# Side-chain substitutions in a minibinder for a Weeksellaceae acyl-CoA hydrolase

Target, an acyl-CoA hydrolase from Weeksellaceae (possibly a single domain): MNHVSFNHPIPEGGIVVLEAKVSRAFSTSMEIYVDVWLDDPIANKKIHTNEGIYTFVAVDEYNKPVPIPQMEPETDLEKERYAAAFRRRELSLILSGRMKPKDSVELKKLFQD

Starting minibinder, 63 residues: MSELEIEFEPIDENTVQATARVTSRRDLERVLREAPAEVVREALESATDGGPGVAPPARALLR

Structure prediction before any mutation:
């Protein structure tokens, strides 16, 4: 599941700074988390205005999926986004009919004791 | 003329910063499309030492 959040209007003519970061690599796909700030040099501050979540597939020159190197989160924010990426992937698979809810790791966690 | 200038700065092998002066919503939408693709290229190039080619992204979903 991918989405872009739009929390604040961005006036035309503004300077934006984006940070795009791999939140998690799966077998042949990866999730990218993007944070967007409006840079206000007069007030000397950046205002977080948007975020976006994207999924990409790595392919070779014949458009065949290829394995992706794993990455490990280090900071608390990276770890949180790493776990969230897995949850988004399972939800996407369930909604598309490619995974049954009973096979979901995350749904099993909700019902285990 | 009217071309958007996006300045990319690799922060680490999995992170890219993009800076741009946006003059329209169309410019912003373009930056939002291109920055994620740039970090994918950077991550794959770092890990594969310039190995297999990377096709354009299969999908990006906006909400």
């Amino acid at each position: 599941m991918n989405h872009v959040s739009f929390n604040h209007p961005i006036p035309e003519g503004g300077i934006v700074v984006l940070e795009a970061k791999v939140s998690r690599a799966f077998s042949t796909s990866m999730e990218i988390y993007v944070d967007v700030w409006l840079d206000d040099p007069i007030a000397n501050k950046k205002i977080h205005t948007n975020e976006g979540i994207y999924t990409f597939v790595a392919v070779d020159e014949y458009n065949k999926p290829v394995p992706i190197p794993q990455m490990e989160p280090e900071t608390d924010l990276e770890k949180e986004r790493y776990a969230a990426a897995f949850r988004r992937r399972e939800l996407s698979l369930i909604l598309s009919g490619r995974m049954k809810p009973k096979d979901s790791v995350e749904l099993k966690k909700l019902f285990q004791d | 003329m009217s071309e958007l200038e996006i300045e990319f700065e690799p922060i680490d092998e999995n992170t890219v910063q993009a800076t741009a002066r946006v003059t329209s919503r169309r410019d912003l939408e373009r930056v939002l499309r291109e920055a994620p693709a740039e970090v994918v290229r950077e991550a794959l190039e770092s890990a594969t030492d310039g190995g297999p080619g990377v096709a354009p992204p299969a999908r990006a979903l906006l909400r």

The site centred on a β-sheet of the target. The binder's second strand paired with the edge formed by target residues 13–22, while its helix covered a hydrophobic face that included target Leu18, Met30, Ile32, Tyr54 and Phe56. The binder's third strand lay near target residues 54–59.

All structures were computed, and every effect reported here comes from a model's assessment of the interface rather than from measurement. Each candidate was built from and compared with the reference, the best design up to that point.

## The third strand and its preceding loop

The first candidate carried Arg59→Asn, at a third-strand position with no consistent target contact. The substitution appeared to hurt predicted binding, and the starting design remained the reference. Asn59 only grazed target Thr55. New contacts formed elsewhere, including a backbone hydrogen bond from binder Gly53 to target Val59, so the contacts did not explain the loss.

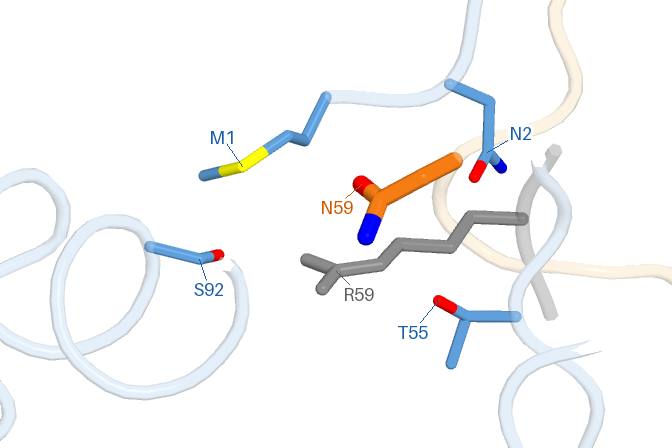
Arg59→Asn near target Met1, Asn2, Thr55 and Ser92, with the old binder overlaid on the new pose; the old side chain is gray, the new one orange and target residues blue. Each close-up shows one of several predicted models, with close polar atoms joined by dashes; only those that persist from model to model count as bonds in the text.

Binder Ala58, in the preceding loop, also lacked a stable contact. With Ala58→Leu swapped in, the design ended up a weaker predicted binder. The leucine brushed target Val59 and the pose shifted: the helix gained contacts, but the second strand lost its hydrogen bonds to target Gly13. The longer side chain may have been accommodated at the expense of strand pairing.

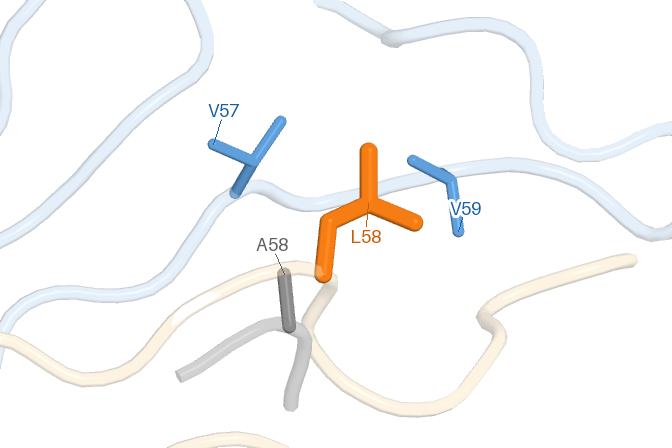
Ala58→Leu with target Val57 and Val59.

## The second strand and the helix

Binder Val16 formed a backbone hydrogen bond with target Ala20. When Val16→Asn was made, predicted binding dropped sharply, and the model could not place the binder reliably. Asparagine is polar and a poorer strand former than valine, so it may have destabilized the pairing strand.

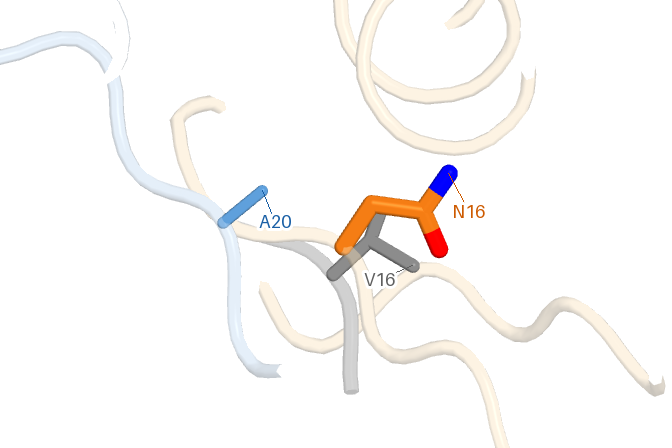
Val16→Asn beside target Ala20.

In the helix, binder Val39 rested against target Ala20 and Ile32. Val39→Ile seemed, in the model, to damage binding severely. Ile39 kept Ala20 but lost Ile32, and the hydrogen bond from binder Val22 to target Gly13 disappeared. The added methyl group probably fitted poorly where the helix met the paired strands.

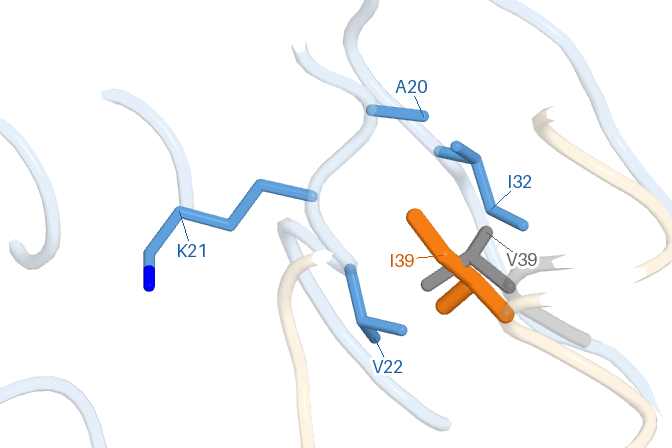
Val39→Ile among target Ala20, Lys21, Val22 and Ile32.

Swapping in Val16→Leu, at the residue paired with target Ala20, gave a much weaker predicted binder. The backbone bond survived, although binder Leu32 lost contact with target Leu18. Since asparagine and leucine both fared badly, hydrophobicity alone seemed insufficient here; valine's compact, β-branched shape may have supported the strand and the binder's own core.

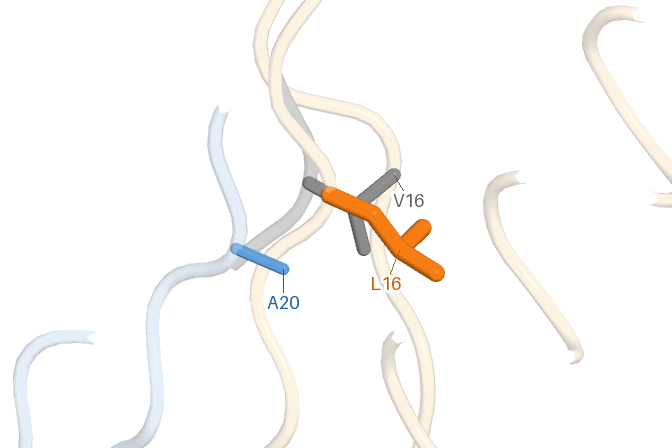
Val16→Leu beside target Ala20.

Binder Leu28, early in the helix, touched target Phe6 and Ile10. With Leu28→His, computed binding to the target went down. Histidine retained only Ile10, and its polar ring was probably a poorer match for this nonpolar patch.

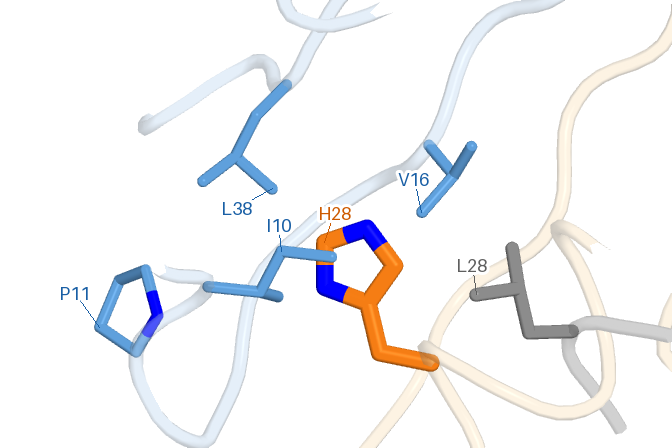
Leu28→His, overlaid on the new pose, with target Ile10, Pro11, Val16 and Leu38.

Val39→Leu again replaced the helix residue lying against target Ala20 and Ile32, and it appeared to hurt predicted binding, though less than isoleucine had. Leucine kept both partners and reached target Lys21 and Val22, but hydrogen bonds to target Gly13 and Tyr54 were lost elsewhere. Both larger residues thus disturbed the Gly13 pairing, suggesting little spare room at this position.

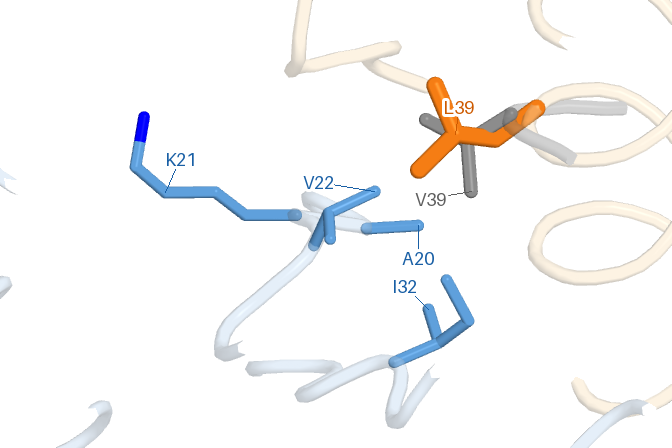
Val39→Leu among target Ala20, Lys21, Val22 and Ile32.

## The third strand near target Phe56

Binder Ala60 had no persistent target contact. With Ala60→Leu, the design was predicted to bind much like the reference, and the substitution was not kept. Leucine reached target Phe56 and Ala58, but this extra hydrophobic contact apparently added little.

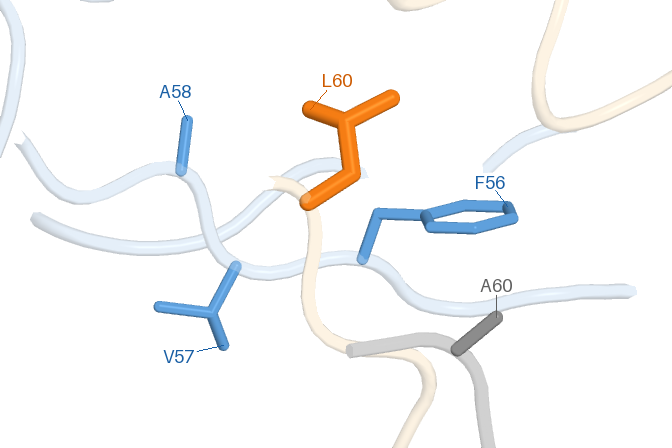
Ala60→Leu, overlaid on the new pose, with target Phe56, Val57 and Ala58.

Binder Leu62 lay against target Tyr54. When Leu62→Ala was made, predicted binding held steady, and the reference was unchanged. Alanine touched target Phe56 instead, suggesting that the interface did not depend on a large side chain here.

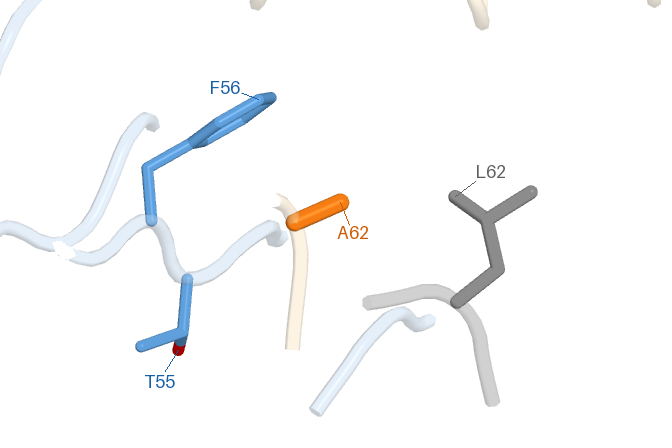
Leu62→Ala with target Thr55 and Phe56.

## The helix over target Met30, Ile32 and Phe56

Binder Val40 contacted target Met30, Ile32 and Phe56. Val40→Ala appeared to help predicted binding, and this candidate became the reference. Alanine kept Met30 and Phe56 while giving up Ile32. The smaller residue may have let the helix settle more comfortably on the sheet, and alanine also favors helical structure more than valine does.

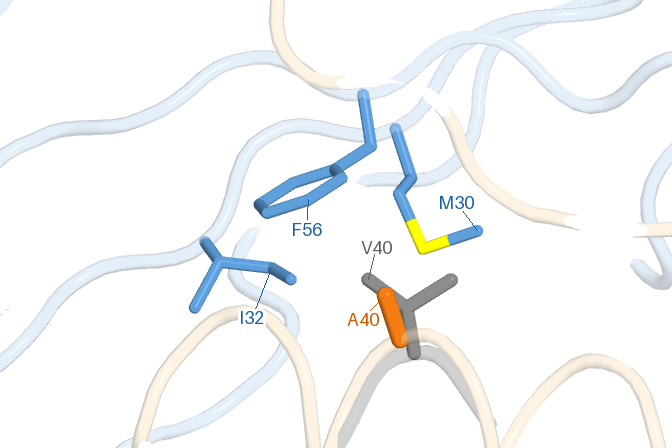
Val40→Ala with target Met30, Ile32 and Phe56.

The next candidate put Ala40→Arg at the same position, against target Met30 and Phe56. It ended up a far weaker predicted binder, with no dependable docked arrangement, so alanine stayed. A long, charged side chain probably had neither room nor a polar partner on this hydrophobic face.

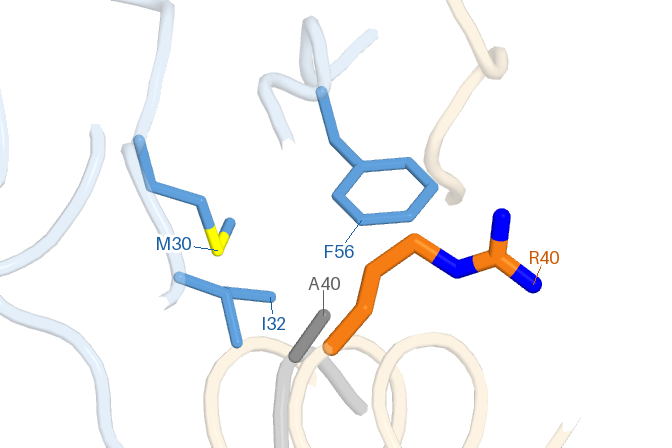
Ala40→Arg with target Met30, Ile32 and Phe56.

## Along the paired sheet edge

Binder Asn14, just before the second strand, touched target Val22 and formed a backbone hydrogen bond with it. With Asn14→His, computed binding stayed level, and asparagine was retained. Histidine preserved both interactions and also reached target Met71. The backbone bond, available to either residue, was likely the more important feature.

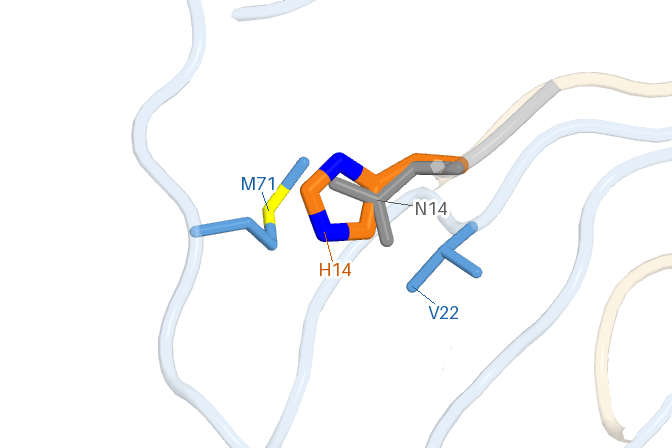
Asn14→His with target Val22 and Met71.

Binder Gln17 lay against target Val17. Gln17→Phe looked neutral for predicted binding and was not adopted. The ring contacted target Glu19 instead; in the helix, binder Ala35 gained target Leu18 while binder Ala40 lost target Met30. These exchanges may have offset one another.

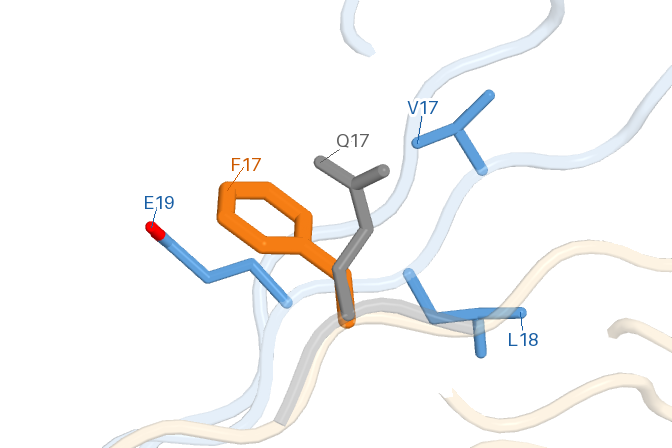
Gln17→Phe with target Val17, Leu18 and Glu19.

Swapping in Gln17→Arg, again opposite target Val17, left a design expected to bind like the reference, which stood. Arginine kept the Val17 contact and formed a salt bridge with target Glu19. Exposed ion pairs compete with water and often yield little, and the similar results for glutamine, phenylalanine and arginine suggested a permissive position.

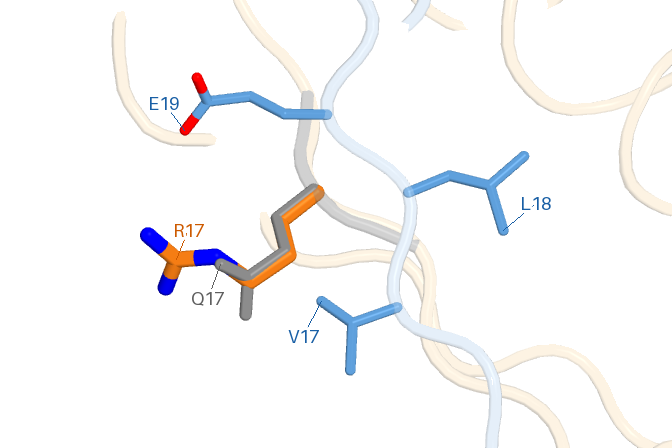
Gln17→Arg with target Val17, Leu18 and Glu19.

## The helix and the C-terminal segment

Binder Ala37 sat against target Phe56. When Ala37→Val was made, predicted binding fell. Valine still touched Phe56, so the contacts offered no clear cause, although a β-branched residue could have crowded the ring or strained the helix.

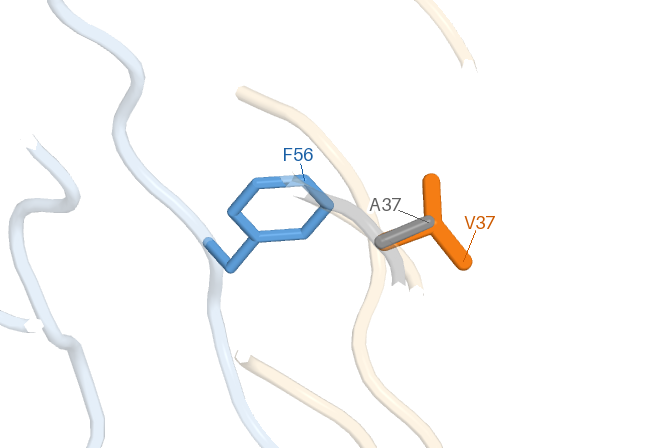
Ala37→Val against target Phe56.

Binder Pro57, in the loop before the third strand, lightly touched target Asp60. Pro57→Asp seemed to hurt binding in the model. Asp57 formed a backbone hydrogen bond with target Val59, but the reference's backbone bonds from binder Arg59 to target Val59 and from binder Leu61 to target Val57 were lost. Proline's rigidity may have held the third strand in register, and a negative charge near target Asp60 may also have been unfavorable.

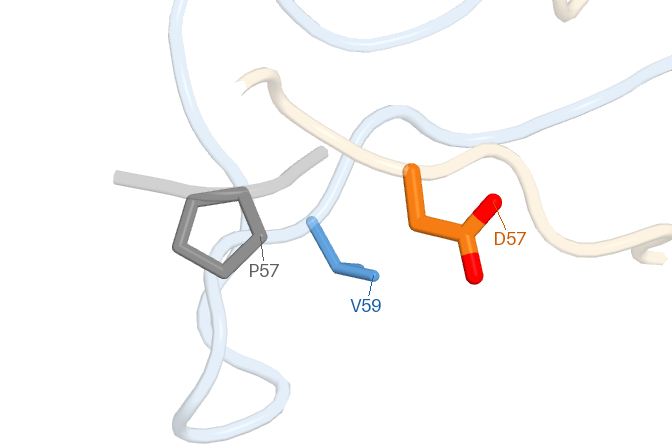
Pro57→Asp, overlaid on the new pose, beside target Val59.

In this reference, binder Ala58 made glancing contact with target Val59 and Val66. With Ala58→Val, predicted binding matched the reference, and alanine was kept. Valine rested against target Val66. The loop seemed to tolerate a modest increase in size, although the less favorable leucine had been tested in the earlier background.

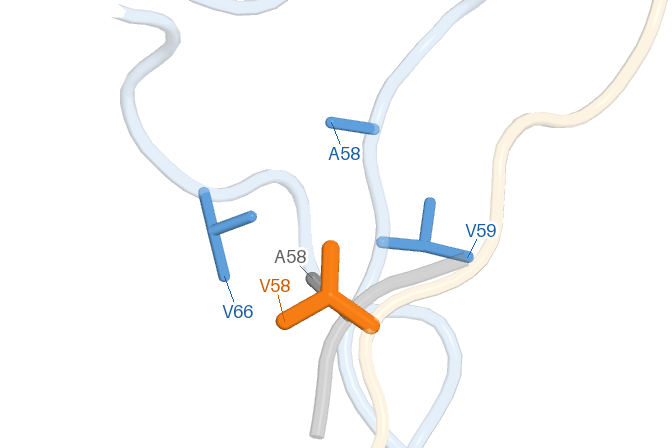
Ala58→Val with target Ala58, Val59 and Val66.

Binder Leu44, further along the helix, touched target Met30 and Ala58. With Leu44→Ala, predicted binding to the target went up, and the candidate became the reference. Despite its smaller size, Ala44 contacted target Met30, Ile32 and Phe56. Elsewhere, binder Gln17 gained a hydrogen bond to target Glu19, while binder Leu32 lost its bond to target Tyr54. Removing bulk probably allowed the helix to reseat closer to the sheet.

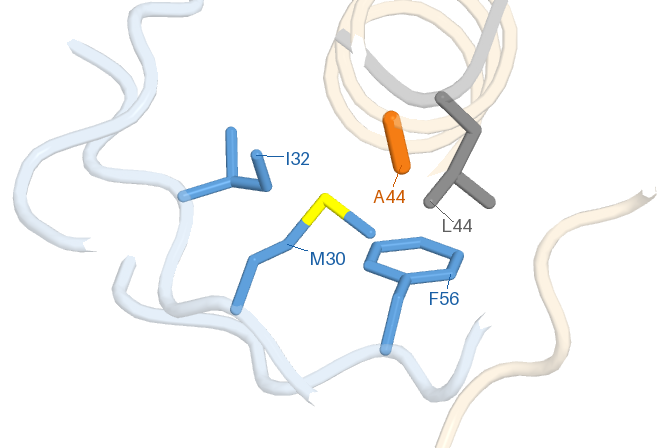
Leu44→Ala, overlaid on the new pose, with target Met30, Ile32 and Phe56.

The binder's C-terminal Arg63 formed a backbone hydrogen bond with target Thr55, touched target Thr55 and Val57, and lay near the like charges of target Arg89 and Arg98. Arg63→Gln appeared neutral for predicted binding and was not carried forward. Glutamine kept the bond and both contacts while removing the positive charge, so any repulsion had probably been minor.

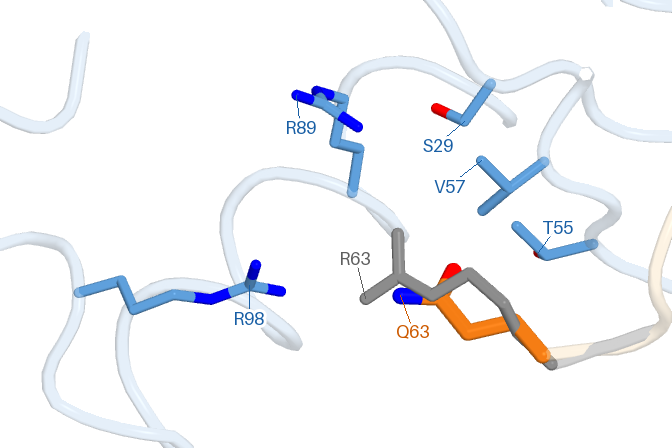
Arg63→Gln with target Ser29, Thr55, Val57, Arg89 and Arg98.

## The final design and the demands of the site

The best design carried Val40→Ala + Leu44→Ala: MSELEIEFEPIDENTVQATARVTSRRDLERVLREAPAEVAREAAESATDGGPGVAPPARALLR

Its predicted binding was far better than that of the starting design, and its interface was modelled with confidence.

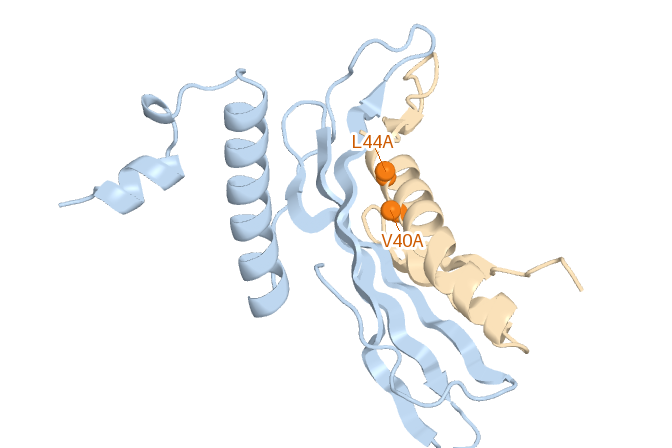
The final complex, with the target in pale blue, the binder in pale orange and the side chains that differ from the start as orange spheres.

The predictions favored a binder that paired with the target's sheet at two edges and laid a helix across the face between them. Binder residues 14–22 made backbone hydrogen bonds along target residues 14–22, while binder Arg59, Leu61 and Arg63 paired with target Val59, Val57 and Thr55. Valine at binder position 16 and proline at 57 were preferred over the replacements tried, probably because they supported this pairing.

On the helix, the predictions favored small nonpolar side chains: alanine at binder positions 37, 40 and 44, over the surface formed by target Met30, Ile32, Tyr54 and Phe56, and valine rather than isoleucine or leucine at 39. Leucine was preferred to histidine at binder position 28, near target Ile10. Binder positions 14, 17, 60, 62 and 63 tolerated the substitutions tested, without predicted benefit from added contacts or a salt bridge. The changes to avoid, on these predictions, were added bulk or charge beneath the helix, leucine at binder position 58, asparagine at 59, and substitutions that gained a local contact while disturbing the backbone pairing.